# Antibody mutations against a TfoX C-terminal domain protein

The target is a bacterial TfoX C-terminal domain-containing protein, possibly just one domain of it. The site is mostly helical, with adjoining loops, and mixes charged and hydrophobic side chains.

Target sequence: MSKLSDMENIGPTLEQRLINAGITTPIELRKLGSKSAYVILKEHDIDACINTLYALEGAIQGIRWHDLADDIKADLKRFADSEKK

Starting antibody Fv: VH: EVQLLESGGGLVQPGGSLRLSCAASGFTVSSYDMSWVRQAPGKGLEWVSSISRIRGKPYYADSVKGRFTISRDNSKNTLYLQMNSLRAEDTAVYYCARLQSRVSSPRGGLDVWGQGTTVTVSS VL: QAVLTQPASLSASPGASASLTCTLRSGSNVVVRFIYWYQQKPGSPPQYLLRYLNDYFKQQGSGVPSRFSGSKDASANAGILLISGLQSEDEADYYCMILRRRRSVFGGGTKLTVL

Predicted structure:
């Protein structure tokens, strides 16, 4: 059974934070999507930041977060900024 | 059987103090986020305080911050709410509740509630 | 501005359906988060009914009849509790809740009357 830390951008620390928030498998993370997973994580972990959101999206796409398309990064940035309020 | 039982409510004058207890049975209190929720007579539910299962970090509503302290005693499997500098607007039924947040059970709501204990703050 | 807004009361007939709304204030997006629902009858503590993120991520509380279900109206930024086949015992107060930055935030509640 694959685990979250087998995904790109997700190391043991982020895996544990996701598990603590009730997100336990790669299938679950893919079905949630990066935005919902980020919101759920922030409900449990106030320190989650924009790089966390980029990491989650990259993990779902199977790529390093630095390789996310510019329009995707911009959309994620707008979303994260709106959730700060 | 999973149960929560609140105690320690009563009549107190403004400025006074009370300590509420919430005895848990059928589960380990430190395995869950635990909350206090109050309800003033004829009013809705108002979250008061929570304590995180992870590191025992407390959180408070703005209306009680600095006056109330949430804690737990794992050896007694009991949650507490220390209420100081009580005001008339603190008059309510106080419920303790468990947030379902274990890894094996996807995130649920406040799934177990006690019957409540009544606090009346009046001269 | 309240974080969650619920109408104060709603009436519906036995056997009909009731839709109870829970509107998030602007700046919070209903689509990306769980909405939790609770029922409270007079003299009793609240009971957990269900949570709803979407049709893939939803959970019915223990012993809660399937005629209770969650949904969302994204254009209104609202969660919805649907109660179908209304029975007299469904007359109660209903609260929505979200978790925000480790805080439980309740709506003001809706009194459902079954006439």
């Amino acid at each position: 059974m694959s685990k979250l830390s087998d995904m790109e951008n997700i190391g043991p620390t982020l895996e544990q934070r996701l598990i603590n928030a009730g997100i336990t498998t790669p299938i679950e993370l893919r079905k949630l999507g990066s935005k919902s997973a980020y919101v759920i994580l922030k409900e449990h972990d106030i320190d989650a930041c924009i790089n966390t959101l980029y990491a989650l999206e990259g993990a779902i796409q199977g790529i390093r977060w630095h390789d996310l398309a510019d329009d995707i990064k911009a959309d994620l940035k707008r979303f994260a900024d709106s959730e700060k309020k | 059987e999973v149960q929560l039982l609140e105690s320690g409510g009563g009549l107190v004058q403004p400025g006074g103090s009370l300590r509420l207890s919430c005895a848990a049975s059928g589960f380990t209190v430190s395995s869950y986020d635990m909350s206090w929720v109050r309800q003033a007579p004829g009013k809705g539910l108002e979250w008061v305080s929570s304590i995180s299962r992870i590191r025992g970090k407390p959180y408070y509503a703005d209306s009680v911050k600095g006056r109330f302290t949430i804690s737990r005693d794992n050896s007694k499997n009991t949650l507490y709410l220390q209420m100081n500098s009580l005001r008339a607007e603190d008059t309510a039924v106080y419920y303790c509740a468990r947030l379902q947040s274990r890894v094996s059970s996807p995130r649920g709501g406040l799934d177990v509630w006690g019957q409540g204990t009544t606090v009346t703050v009046s001269s | 501005q309240a974080v969650l807004t619920q109408p104060a009361s709603l009436s519906a007939s036995p056997g009909a359906s009731a839709s109870l709304t829970c509107t998030l204030r602007s700046g919070s997006n209903v689509v990306v988060r769980f909405i939790y629902w609770y029922q409270q009858k007079p003299g009793s503590p609240p009971q957990y009914l269900l949570r709803y993120l979407n049709d893939y991520f939803k959970q019915q509380g223990s012993g809660v009849p399937s005629r209770f279900s969650g949904s969302k109206d994204a254009s209104a930024n609202a969660g919805i509790l649907l109660i179908s086949g209304l029975q007299s015992e469904d007359e109660a107060d209903y609260y929505c809740m979200i978790l925000r930055r480790r805080r439980s935030v309740f709506g003001g509640g809706t009194k459902l009357t079954v006439l």

Residues are numbered sequentially along each chain. All structures and binding effects here are predicted by computation rather than measured in a laboratory.

## Round 1

What does light-chain F57Y do?

The variant is predicted to bind worse. The phenylalanine, in CDR-L2, rests against target E28, K31 and L32. Tyrosine keeps these contacts and adds a hydrogen bond to the E28 backbone, so the contacts do not explain the loss. The start remains the working design.

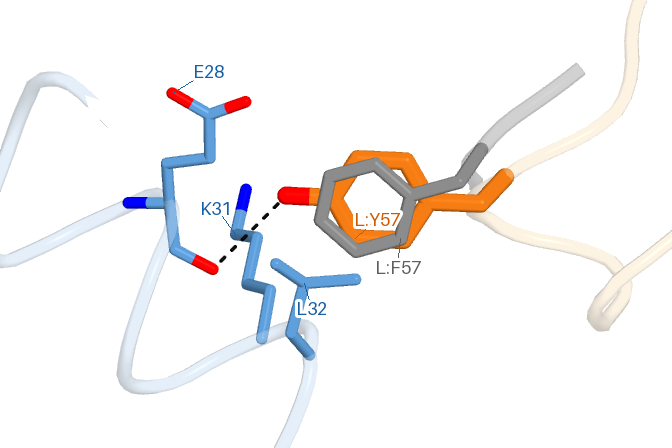
Light-chain F57Y, with the old side chain gray, the new one orange, and target E28, K31 and L32 blue. Each close-up shows one of several predicted models, with close polar atoms joined by dashes; the description keeps to bonds found in a majority of the models.

## Round 2

How do light-chain R33Q and F34A fare together?

Predicted affinity falls sharply, and both are dropped. In CDR-L1, R33 lies against target V39 and forms a salt bridge with E83, while F34 covers target I40. The variant cannot be placed reliably. Glutamine lacks the charge and alanine the ring, and either loss could matter.

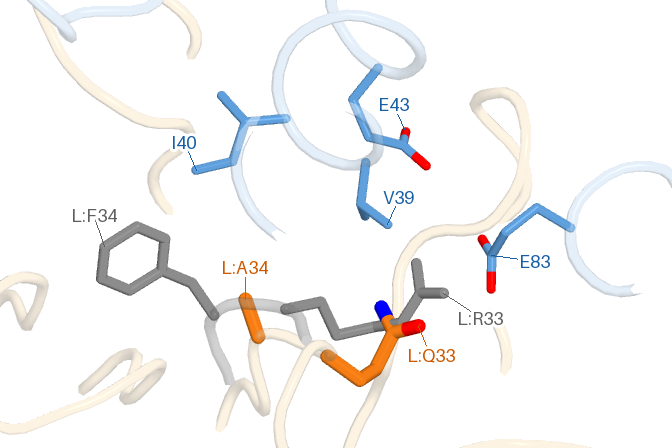
Light-chain R33Q and F34A with target V39, I40, E43 and E83.

## Round 3

What about heavy-chain V103M with light-chain R33K?

This pair is predicted to bind far worse and is set aside. Heavy-chain V103, in CDR-H3, only grazes target I19 and T24. Lysine keeps the charge of light-chain R33 but may lack its reach toward target E83. No dependable complex emerges, so the cause stays open.

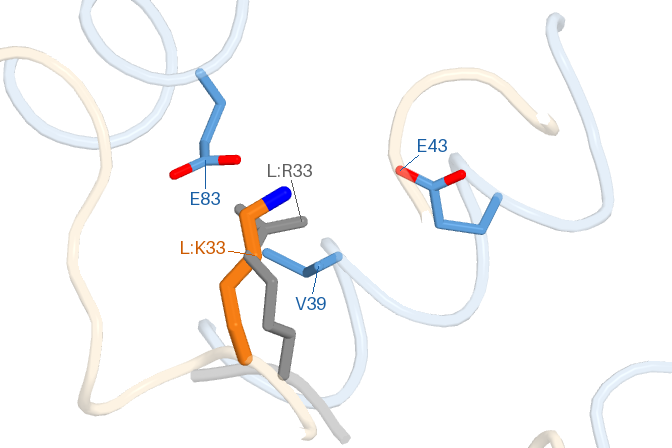
Light-chain R33K with target V39, E43 and E83.

## Round 4

What follows from light-chain F57G and R102E?

Predicted binding is much weaker, so the working design stands. Glycine removes the ring lying on target E28, K31 and L32. Light-chain R102, in CDR-L3, contacts target H44 and hydrogen-bonds to its backbone. Glutamate there might be repelled by target E43 and D45, though the variant's placement is uncertain.

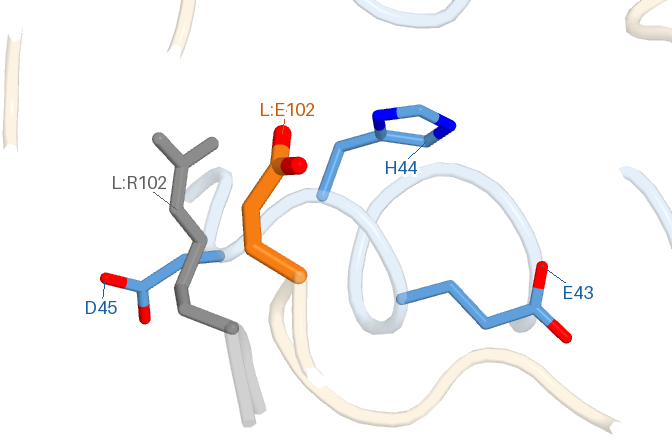
Light-chain R102E with target E43, H44 and D45.

## Round 5

How does the antibody respond to heavy-chain K57R and light-chain S28I?

Predicted affinity rises, and this becomes the working design. Heavy-chain K57, in CDR-H2, has no stable partner, whereas arginine forms a salt bridge with target D45. Light-chain S28 brushes target E83, and isoleucine makes no lasting contact. Light-chain R101 also loses an unfavorable approach to target K42 and hydrogen-bonds to the backbone of K84 and K85. Better charge pairing may help, but neither mutation is tested alone.

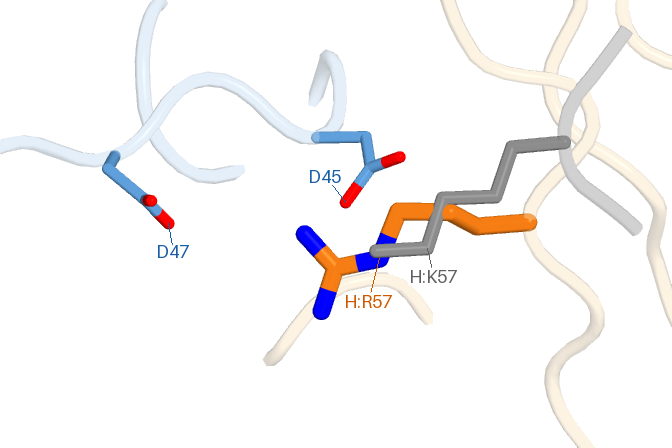
Heavy-chain K57R with target D45 and D47.

## Round 6

What happens with heavy-chain Y59N and light-chain R33G?

The variant is predicted to bind worse and is not kept. In the working design, heavy-chain Y59 lies against target D45 and hydrogen-bonds to it, while light-chain R33 holds target V39 and E83. Neither smaller replacement keeps a steady contact, so both may contribute.

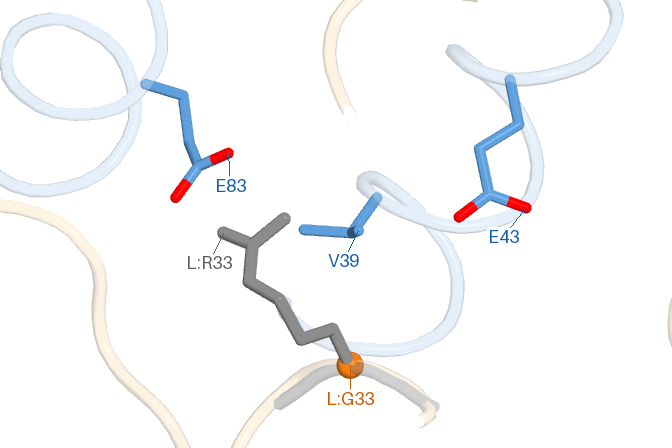
Light-chain R33G with target V39, E43 and E83.

## Round 7

What if heavy-chain R57Y and Y59R accompany light-chain R33Q?

Predicted affinity falls steeply, and all three are discarded. The mutations remove the arginines paired with target D45 and E83, along with the tyrosine on D45. The new arginine apparently cannot compensate, though there is no trustworthy complex to inspect.

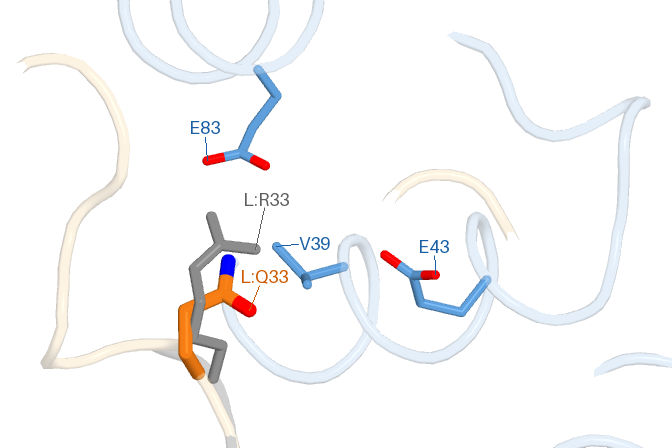
Light-chain R33Q with target V39, E43 and E83.

## Round 8

What does light-chain R33I do alone?

It is predicted to bind far worse, so arginine stays. Isoleucine could suit target V39 but cannot form the salt bridge with E83, and the variant finds no convincing position. Because the glycine variant in round 6 suffers less, isoleucine's branched shape may add to the cost.

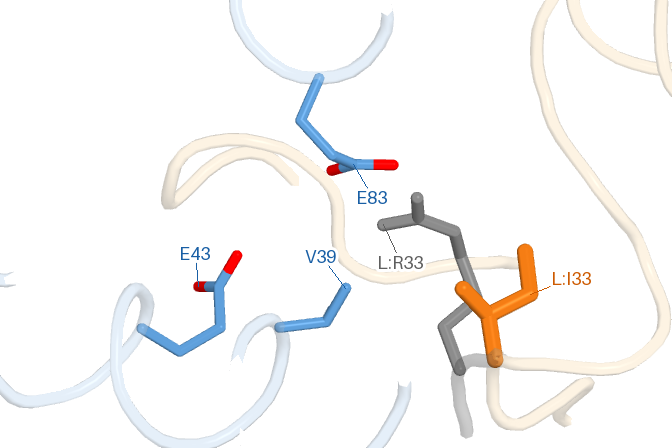
Light-chain R33I with target V39, E43 and E83.

## Round 9

How do heavy-chain R53Y, S101I and S105L fare?

The trio is predicted to bind far better and enters the working design. In CDR-H3, S101 has no steady partner, but isoleucine settles against target A21, G22 and H44. Heavy-chain R53 and S105 skim target N20 and G22 respectively, and their replacements make no stable contact.

Heavy-chain V103 and S104 also gain contacts with target E28, while heavy-chain R107 leaves target H44. The isoleucine's nonpolar packing is a plausible reason for the gain, though this round does not isolate it.

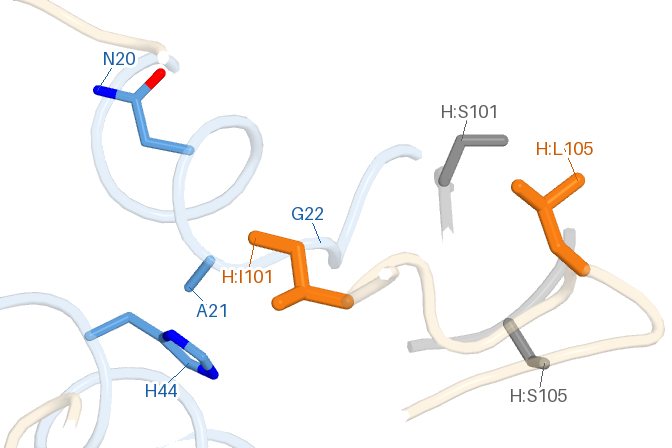
Heavy-chain S101I and S105L with target N20, A21, G22 and H44, the old binder overlaid on the new pose.

## Round 10

What comes of heavy-chain R102L with light-chain G27Y and L53A?

Predicted affinity falls a long way, and none is retained. Heavy-chain R102 lies along target G22 and T24, whereas leucine meets H44 instead. Heavy-chain I101 loses target A21 and G22, and heavy-chain V103 loses its backbone hydrogen bond to G22. Both light-chain positions make marginal contact at most, before and after, so a displaced CDR-H3 may be responsible.

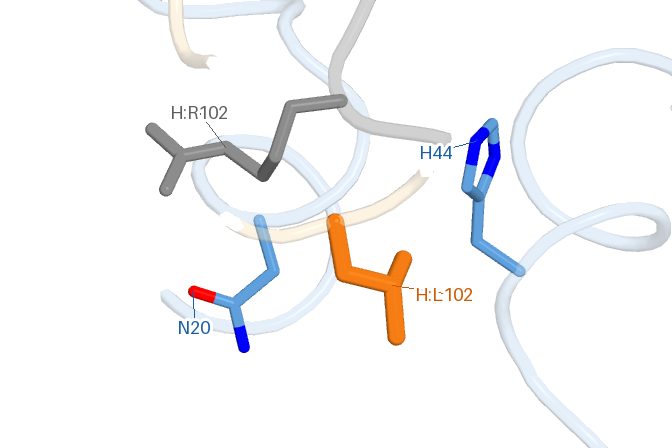
Heavy-chain R102L with target N20 and H44, the old binder overlaid on the new pose.

## Round 11

What is the effect of heavy-chain I101Y and V103I?

Together they are predicted to bind worse, leaving the working design unchanged. Tyrosine keeps the contacts with target A21, G22 and H44. Heavy-chain I103 keeps target E28 and reaches L32, but loses valine's packing on G22 and I23 and the backbone hydrogen bond to G22. The combined bulk may shift the loop.

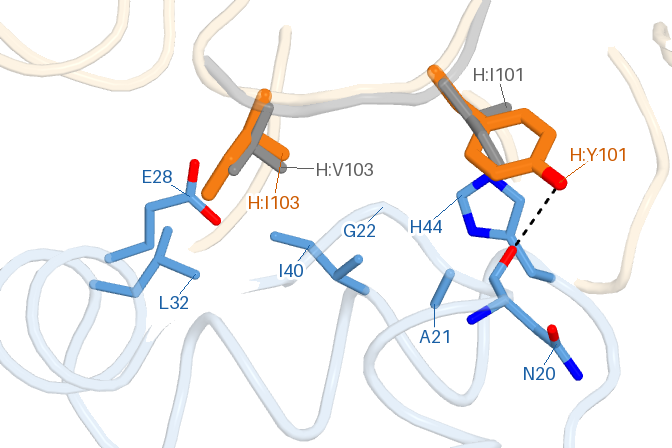
Heavy-chain I101Y and V103I with target A21, G22, E28, L32 and H44.

## Round 12

Where do light-chain V32K and R100E lead?

Predicted binding weakens greatly, and both are rejected. V32, in CDR-L1, nestles among target K35, S36, V39 and F79, where a long, charged lysine probably fits poorly. Glutamate also cannot donate the hydrogen bond that light-chain R100 offers the target K85 backbone in the starting complex. The variant's own contacts are unresolved.

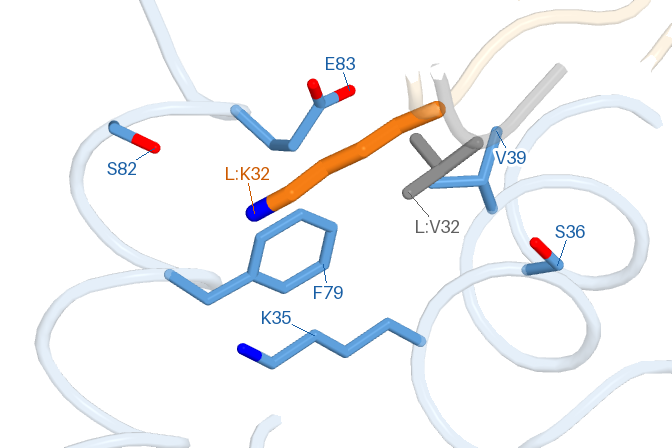
Light-chain V32K, overlaid on the earlier design's pose, with target K35, S36, V39 and F79.

## Round 13

What about heavy-chain R102S with light-chain R33K and L53K?

This variant is predicted to bind far worse and goes no further. Serine removes the long side chain on target G22 and T24. Light-chain R33 now bridges target E43 and E83, which lysine may struggle to match, and L53K brings charge near target L32. Without a reliable complex, these remain possibilities.

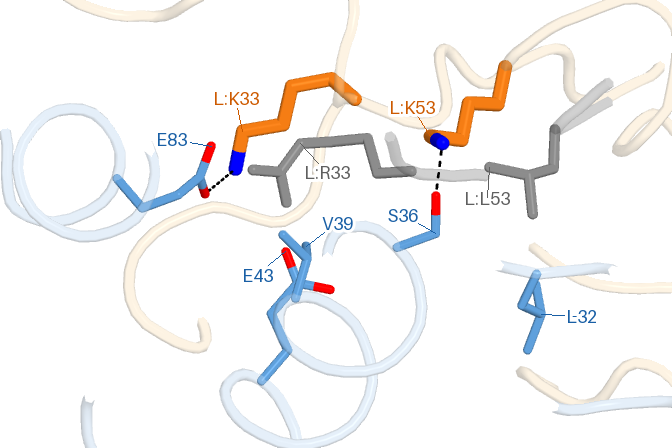
Light-chain R33K and L53K with target L32, S36, V39, E43 and E83.

## Round 14

What does heavy-chain I101K do?

Predicted affinity falls, so isoleucine stays. Lysine gives up target A21, G22 and H44 and finds no steady partner. Heavy-chain V103 and S104 lose their hydrogen bonds to target G22 and E28, although heavy-chain P106 and R107 gain contacts. This suggests that isoleucine helps seat the loop.

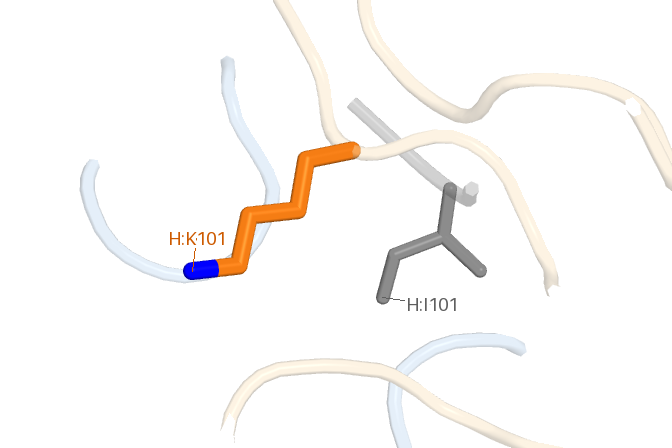
Heavy-chain I101K, with the old binder overlaid on the new pose.

## Round 15

How does heavy-chain V103I fare alone?

Predicted affinity rises, and the mutation is kept. Isoleucine trades valine's packing on target G22 and I23 for hydrophobic L32, while retaining E28 and the backbone hydrogen bond to G22. Its extra carbon probably provides the reach. The comparison points to heavy-chain I101Y as the liability in round 11.

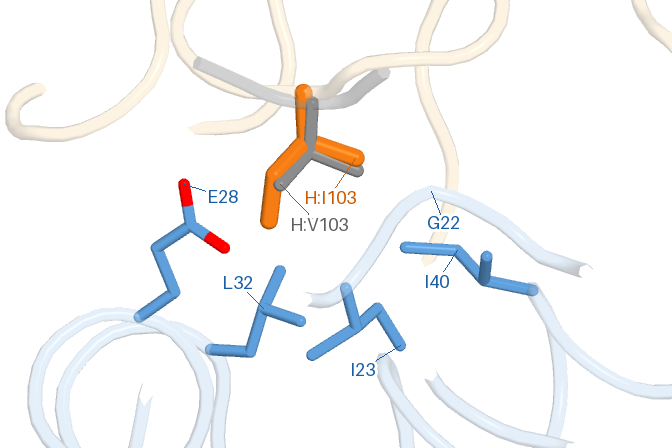
Heavy-chain V103I with target G22, I23, E28, L32 and I40.

## The final design

The best design overall carries heavy-chain R53Y, K57R, S101I, V103I and S105L, plus light-chain S28I. It is predicted to bind far better than the start.

Final sequence: VH: EVQLLESGGGLVQPGGSLRLSCAASGFTVSSYDMSWVRQAPGKGLEWVSSISYIRGRPYYADSVKGRFTISRDNSKNTLYLQMNSLRAEDTAVYYCARLQIRISLPRGGLDVWGQGTTVTVSS VL: QAVLTQPASLSASPGASASLTCTLRSGINVVVRFIYWYQQKPGSPPQYLLRYLNDYFKQQGSGVPSRFSGSKDASANAGILLISGLQSEDEADYYCMILRRRRSVFGGGTKLTVL

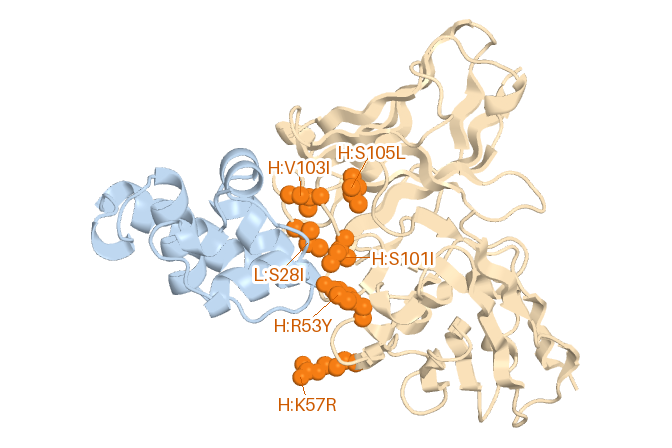
The final complex, with the target pale blue, the binder pale orange and side chains that differ from the start as orange spheres.

## What this target wants

On the light chain, the predictions favor arginine at position 33, lying on target V39 and pairing with E43 and E83. Every variant that replaces it is predicted to bind worse, though only isoleucine is tested alone. They also favor phenylalanine over tyrosine at light-chain 57 and, on less direct evidence, compact valine at 32 and arginine at 102.

On the heavy chain, they favor isoleucine at 101, against target A21, G22 and H44, and at 103, against target E28 and L32, with the backbone hydrogen bond to G22 intact. Heavy-chain Y59 and R102 appear worth keeping. The role of heavy-chain R57 is less clear, since its salt bridge is absent from the final interface.

The predictions argue against lysine or tyrosine at heavy-chain 101. More tentatively, they disfavor stripping the aromatic rings from light-chain 34 and 57 or reversing the positive charges in CDR-L3.